# Editing a nanobody against a GreA/GreB elongation factor

A phenylalanine on a β-strand, with a tyrosine and a lysine nearby, marks the site addressed here. The target is a GreA/GreB family elongation factor from Cellvibrionaceae, possibly a single domain of it.

Target sequence: MASKPKITLTKDVYERLWKLLELVPEDTITNQLEEELERAKIVTPAKLPDDVVTMHSQVTFTVQSTGKTFTYTLVYPTELDNTENKLSILSPIGSAIIGLKQGQEIDWPISKTQRTTVKVDAVSRAD

Starting nanobody: QVQLQESGGGLVQAGGSLRLSCTASGRTISYYNMGWFRQAPGKDREFVAAISWNGGSTDNAGSVKGRFTISRDNAKNTVYLQMNSLKPEDTAVYYCAAAQATLTKDEELYHYWGQGTQVTVSS

The two are predicted to dock like this:
Amino acid sequence: MASKPKITLTKDVYERLWKLLELVPEDTITNQLEEELERAKIVTPAKLPDDVVTMHSQVTFTVQSTGKTFTYTLVYPTELDNTENKLSILSPIGSAIIGLKQGQEIDWPISKTQRTTVKVDAVSRAD
Amino acid sequence: QVQLQESGGGLVQAGGSLRLSCTASGRTISYYNMGWFRQAPGKDREFVAAISWNGGSTDNAGSVKGRFTISRDNAKNTVYLQMNSLKPEDTAVYYCAAAQATLTKDEELYHYWGQGTQVTVSS
């Protein structure tokens, strides 16, 4: 599996993600996110690039195997509800796309034997 | 690391009822929104119903509204699909799935899938 580049975060998001990891059961996704946090680059909000996925980014992404495009907001699990399109940071797609830039792709398993890619088409941040 | 196993499928005459079960192992489903999908031969897989992790919200495809009811029993780690007033067009393999996203009909957002159970509705 190709290494994901270092993710770039603000200090507040970094700290909140570490607190989240303390509260939830360990699994493959939480371990991957922990590894990304251990090597994350911390910047001020002014230096966070506009085209990089972070918490509360609205992300348009395409699942290449189906060609379908989705727009979801990346959220903490406690923010999930039955309103708007929200995707948990602890979901497989959510954990995979945090820190990617617009235009980047990442491998995505469909099943144990089938894979596709997820391409980040657009990123916008909430004000 | 959630494994899902459907059961309760079979052959039933039109107008009849079946109750499908989806039992999880490996992890509790109390953290997951759950859905049912179905795939008839030669067709794309389609959304049937979904239920939120706490049971507070459900969504049904228009084609099954009023006939199918999704429910969950988190203590038994099980999701159910009660199917009433069955029609031949309900014939399909039915799949249970789990997601950590807003309640959704979009199968791409479901992470864990069962192997499916066959439902056949004869006229």
């Amino acid at each position: 599996m190709a290494s994901k580049p270092k993710i770039t975060l603000t200090k507040d998001v970094y700290e909140r993600l570490w607190k989240l990891l303390e509260l939830v059961p360990e699994d493959t996704i939480t371990n991957q996110l922990e590894e990304e946090l251990e090597r994350a680059k911390i910047v001020t909000p002014a230096k966070l690039p506009d085209d990089v996925v972070t918490m509360h980014s609205q992300v348009t992404f395409t699942v290449q195997s189906t060609g379908k495009t989705f727009t979801y907001t990346l959220v903490y699990p406690t923010e999930l509800d039955n309103t708007e399109n929200k995707l948990s940071i602890l979901s497989p797609i959510g954990s995979a796309i945090i820190g990617l830039k617009q235009g980047q792709e990442i491998d995505w398993p469909i099943s144990k034997t089938q894979r596709t890619t997820v391409k980040v088409d657009a990123v916008s941040r909430a004000d | 690391q959630v494994q899902l196993q459907e059961s309760g499928g079979g052959l039933v005459q039109a107008g009849g009822s079946l109750r499908l079960s989806c039992t999880a192992s490996g992890r509790t489903i109390s953290y997951y929104n759950m859905g049912w999908f179905r795939q008839a031969p030669g067709k794309d897989r389609e959304f049937v119903a979904a239920i939120s992790w706490n049971g507070g919200s459900t969504d049904n495809a228009g084609s099954v509204k009023g006939r199918f009811t999704i429910s969950r029993d988190n203590a038994k780690n099980t999701v159910y699909l009660q199917m009433n007033s069955l029609k031949p067009e309900d014939t399909a393999v039915y799949y249970c799935a789990a997601a950590q996203a807003t309640l959704t009909k979009d199968e791409e957002l479901y992470h864990y899938w069962g192997q499916g159970t066959q439902v056949t509705v004869s006229s």

Every structure and outcome below is a computer prediction, untested in the laboratory. Numbering runs sequentially along each chain, not by an antibody scheme. Edits are always in the nanobody, and each candidate is compared with its parent, the best design so far.

## 1. Ser57 to Arg

Q: Ser57, in CDR2, only grazes target Asn82. What does Arg do here?

A: The candidate scores above the parent and replaces it. Arg57 hydrogen-bonds to the backbone of Asn82, probably thanks to its longer reach, although binder Thr102 loses its packing against target Lys86.

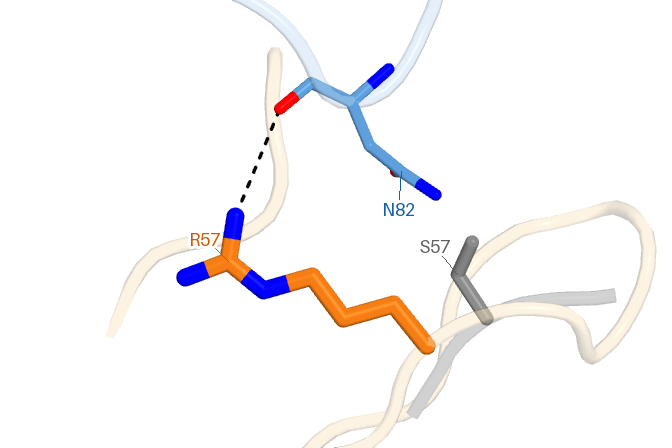
Ser57 to Arg beside target Asn82, with the old side chain gray, the new one orange and target residues blue. Only one of the repeated predictions is pictured each time, with dashes for its possible hydrogen bonds; some don't hold up in repeat predictions, and the text doesn't count them.

## 2. Arg27 to Gly, Ala101 to Trp

Q: Arg27, in CDR1, touches target Pro25 and forms a salt bridge with Asp27. Ala101, in CDR3, rests on target Leu87. How do Gly and Trp fare in their places?

A: The pair is predicted to be very damaging and is dropped. No reliable binding pose emerges. The lost salt bridge, crowding by Trp, or both could be responsible.

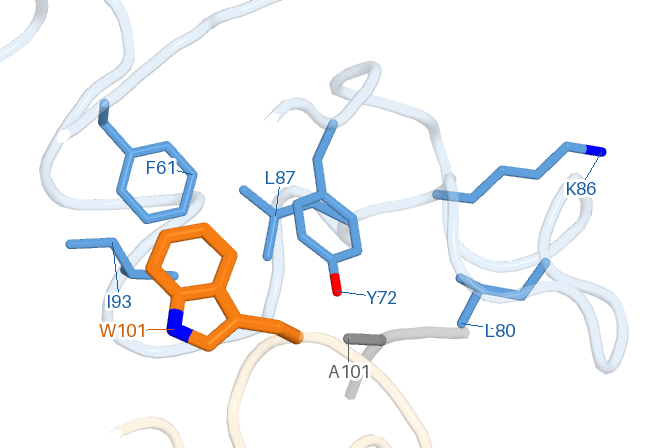
Ala101 to Trp, with target Tyr72, Lys86 and Leu87.

## 3. Trp53 to Arg, Gln100 to Leu

Q: Trp53, in CDR2, brushes target Leu80 and Asp81. Gln100, in CDR3, bonds backbone to backbone with target Ser88 and lies against it, Leu90 and Ser91. What follows from Arg53 with Leu100?

A: The modelled interface improves, and both edits are kept. Arg53 packs against Leu80 and hydrogen-bonds to its backbone. Leu100 retains the Ser88 bond and the Leu90 and Ser91 contacts. Either edit could account for the gain.

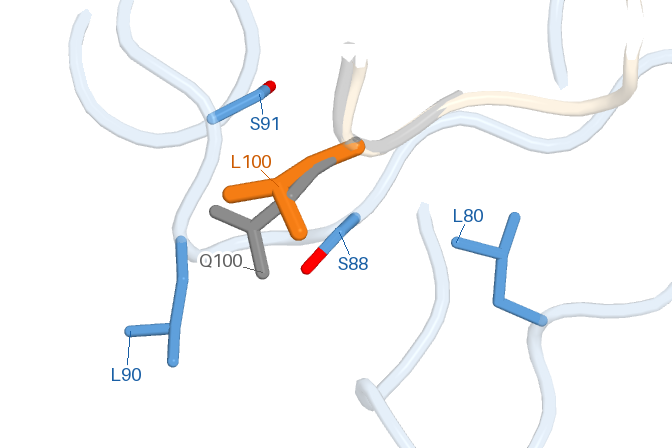
Gln100 to Leu, with target Leu80, Ser88, Leu90 and Ser91.

## 4. His111 to Leu

Q: His111, in CDR3, sits against Pro92 and Ile93 of a target helix. How does Leu compare?

A: By the model, this candidate is far less likely to bind, so His stays. Its placement on the target becomes uncertain. Leu matches these neighbours in hydrophobicity, so the ring's flat shape or polarity may be what matters.

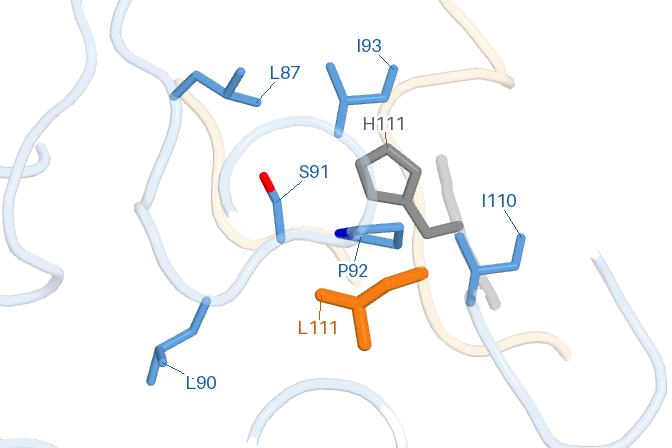
His111 to Leu, with target Pro92 and Ile93.

## 5. Leu100 to Ser

Q: Leu100 covers target Leu90 and Ser91 while its backbone bonds to Ser88. What happens with Ser?

A: It scores far below the parent and is discarded. The model finds no dependable pose. A short, polar side chain probably cannot replace the nonpolar packing against Leu90.

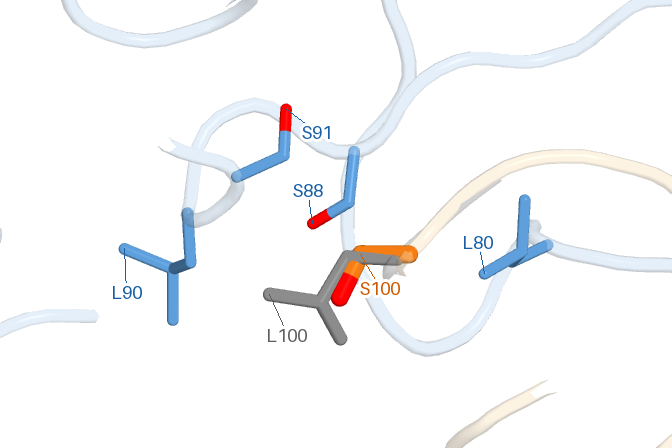
Leu100 to Ser, with target Ser88, Leu90 and Ser91.

## 6. Asn33 to Thr

Q: Asn33, in CDR1, hydrogen-bonds to target Asn82. What is the effect of Thr?

A: The edit is predicted to be advantageous and is carried forward. Thr33 has no persistent target contact, but binder Ser52 now bonds to Asn82, and Arg57 engages the Asn82 backbone and forms a salt bridge with target Glu84. Binder Thr102 gives up its bond to the Glu84 backbone. Thr may leave room for CDR2 to settle onto this loop.

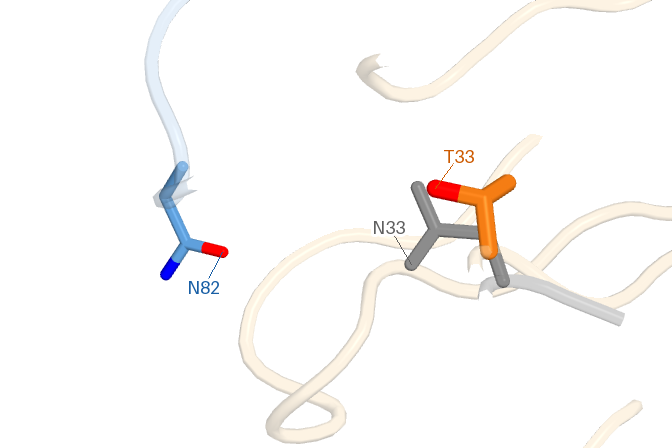
Asn33 to Thr, beside target Asn82.

## 7. Glu108 to Ile, Leu109 to Phe

Q: In CDR3, Glu108 lies against target Val63 and Phe70, hydrogen-bonds to Thr66 and forms a salt bridge with Lys68. Leu109 touches target Phe70 and Tyr72. How do Ile108 and Phe109 perform?

A: The modelled interface deteriorates sharply, and neither is kept. Ile108 meets target Val63, Ile93 and Trp108, while Phe109 adds target Phe61, Leu87 and Ile93. Binder Asp106 takes over Lys68, but the Thr66 bond and Arg57's salt bridge vanish. The extra hydrophobic contact apparently fails to compensate, though the two edits cannot be separated.

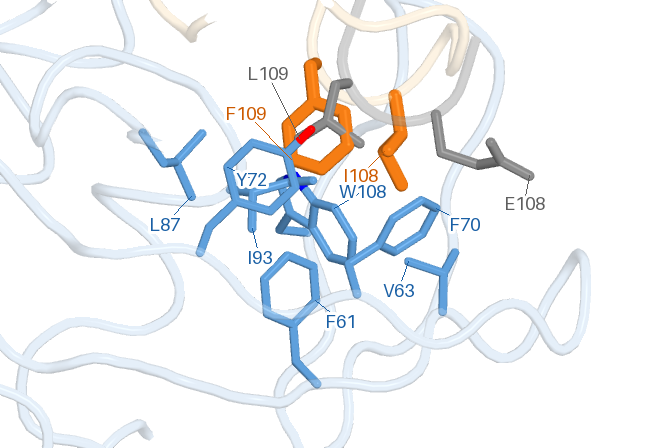
Glu108 to Ile and Leu109 to Phe, with target Phe61, Val63, Phe70, Tyr72 and Ile93.

## 8. Ala101 to Ser

Q: Ala101 rests on target Leu87. What does adding a hydroxyl, as Ser, do?

A: The edit is predicted to be tolerated, with about the same outcome, so the parent stands. Ser101 still touches Leu87, presumably because it is close to Ala in size.

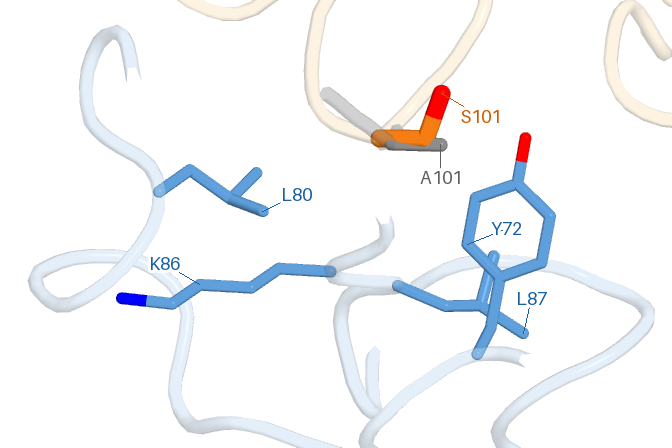
Ala101 to Ser, with target Lys86 and Leu87.

## 9. Gly56 to His

Q: Gly56, in CDR2, makes only glancing contact with target Asn82. How does His fare?

A: The candidate falls far below the parent and is set aside. His56 finds no lasting partner, and binder Ser52 loses its bond to Asn82. The loop may need a backbone shape that Gly adopts more easily.

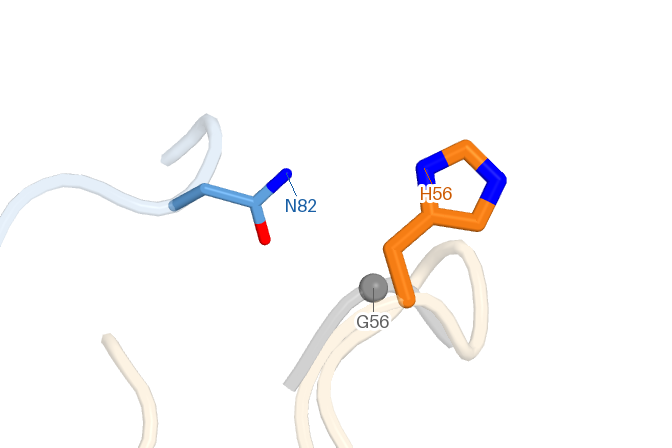
Gly56 to His, beside target Asn82.

## 10. Arg57 to His, His111 to Ile

Q: Arg57 holds target Asn82 and pairs with Glu84, while His111 touches target Pro92 and Ile93. What comes of His57 with Ile111?

A: Binding is much less likely, by the model, and both edits are dropped. His57 touches only target Thr83, and Ile111 only Pro92. Binder Ser52 and Arg53 release Asn82 and Leu80, despite new contacts from binder Thr102 and Asp106. His probably lacks Arg's reach and charge, but the loss of the ring at 111 may also contribute.

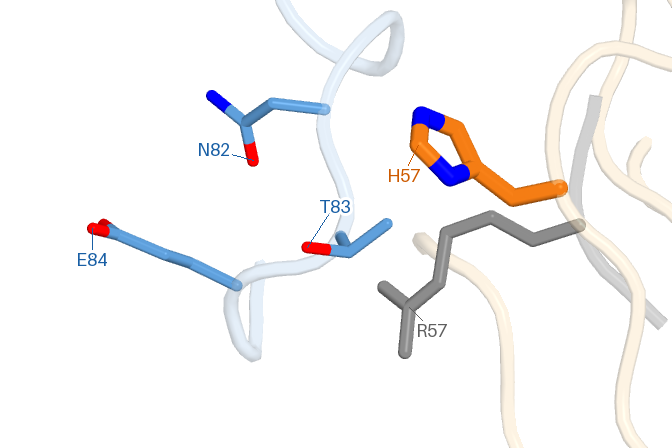
Arg57 to His, with target Asn82, Thr83 and Glu84.

## 11. Leu100 to Gln

Q: Leu100 packs against target Leu90 and Ser91 and bonds to the Ser88 backbone. What if the original Gln returns?

A: The modelled interface deteriorates greatly, so Leu remains. Gln100 makes the same contacts, which leaves the drop unexplained by them. A polar amide may suit the surface of Leu90 less well.

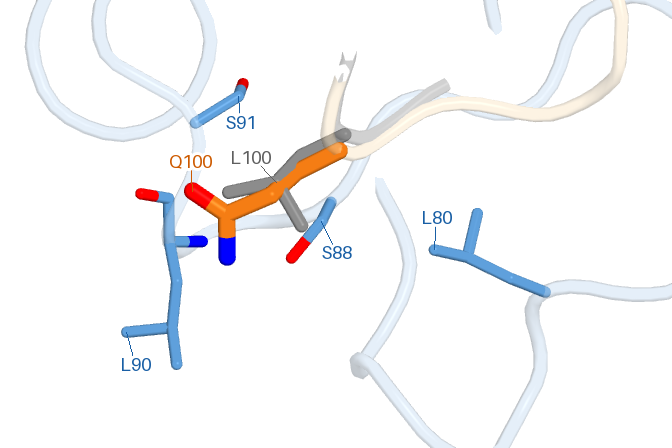
Leu100 to Gln, with target Ser88, Leu90 and Ser91.

## 12. Leu100 to Arg

Q: With Leu100 still against target Ser88, Leu90 and Ser91, what does Arg do there?

A: Arg is predicted to be severely damaging and is not kept. No convincing pose is found. Together with Ser and Gln, this suggests that the position favors a nonpolar side chain.

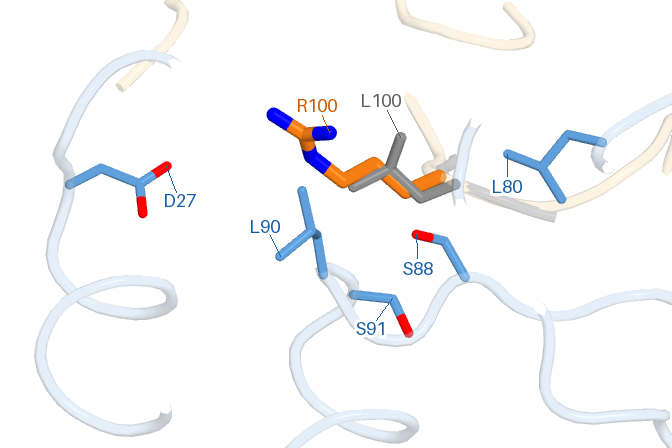
Leu100 to Arg, with target Asp27, Ser88, Leu90 and Ser91.

## 13. Asp106 to Glu

Q: Asp106, in CDR3, leans on target Phe70. What changes with Glu?

A: This candidate is more likely to bind, by the model, and becomes the parent. Glu106 keeps the Phe70 contact and adds a salt bridge to target Lys68. The extra methylene probably brings the charge within reach.

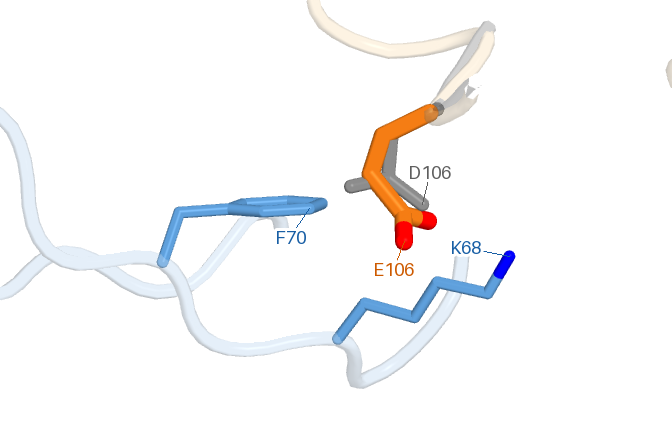
Asp106 to Glu, with target Lys68 and Phe70.

## 14. Ala101 to Gly

Q: Ala101 presents its methyl group to target Leu87. How does Gly compare?

A: It scores far below the parent, and Ala stays. The complex cannot be placed with confidence. Gly may both leave a gap at Leu87 and loosen CDR3, which Ala and Ser would avoid.

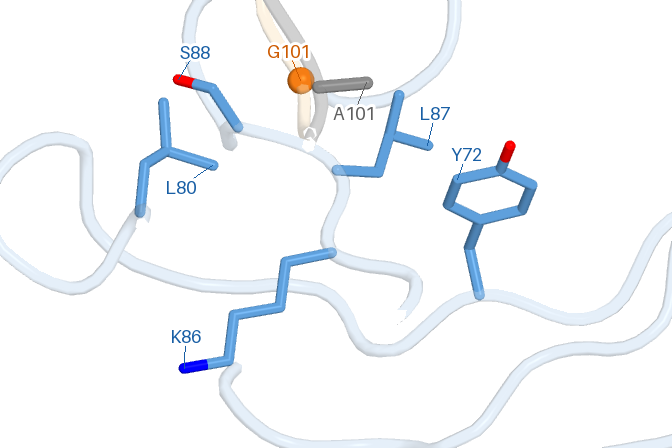
Ala101 to Gly, with target Lys86, Leu87 and Ser88.

## 15. Thr102 to Gly

Q: Thr102, in CDR3, nestles among target Leu80, Thr83, Glu84 and Lys86, and hydrogen-bonds to the backbones of Asn85 and Lys86. What is the effect of Gly?

A: The modelled interface deteriorates steeply, and the edit is discarded. Only the backbone-to-backbone bond with Lys86 survives. Thr's side chain probably anchors this loop through both packing and hydrogen bonding.

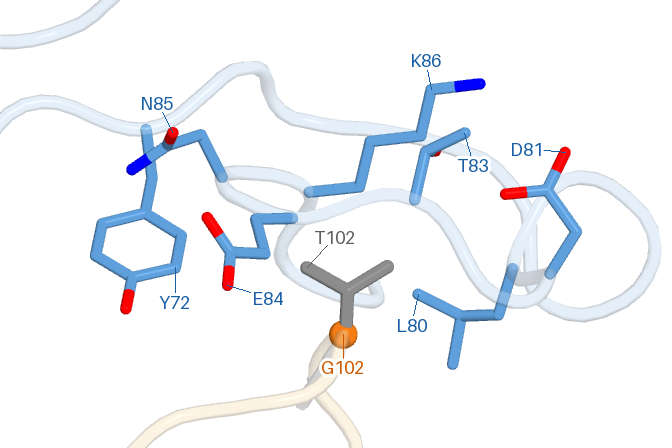
Thr102 to Gly, with target Leu80, Thr83, Glu84, Asn85 and Lys86.

## What the target wants

The best design is candidate 13, which carries Thr33, Arg53, Arg57, Leu100 and Glu106. It scores far above the start, and its interface is predicted with confidence.

Final nanobody: QVQLQESGGGLVQAGGSLRLSCTASGRTISYYTMGWFRQAPGKDREFVAAISRNGGRTDNAGSVKGRFTISRDNAKNTVYLQMNSLKPEDTAVYYCAAALATLTKEEELYHYWGQGTQVTVSS

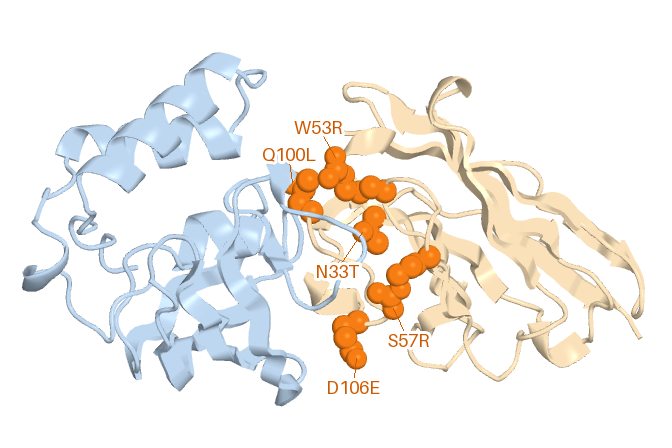
The final complex, with the target pale blue, the binder pale orange and side chains that differ from the start as orange spheres.

The predictions favor a CDR3 that pairs its backbone with target Lys86 and Ser88. Along that stretch they favor nonpolar Leu at 100, small Ala or Ser at 101, and Thr at 102. Further on, they favor His111 against target Pro92 and Ile93, and Glu106 near target Lys68. Binder Glu108, which shares that lysine, and Leu109, on target Phe70 and Tyr72, were only tested together.

At the target loop from Leu80 to Glu84, the favored arrangement has Arg at binder position 57, Gly at 56 and Thr at 33, with Ser52, Arg53 and Asn54 supplying hydrogen bonds. Binder Arg27 adds a salt bridge to target Asp27, though it was never edited alone.

The predictions disfavor polar or charged residues at 100, Gly at 101 or 102, His at 56, Leu at 111, and the more hydrophobic pairing of Ile108 with Phe109.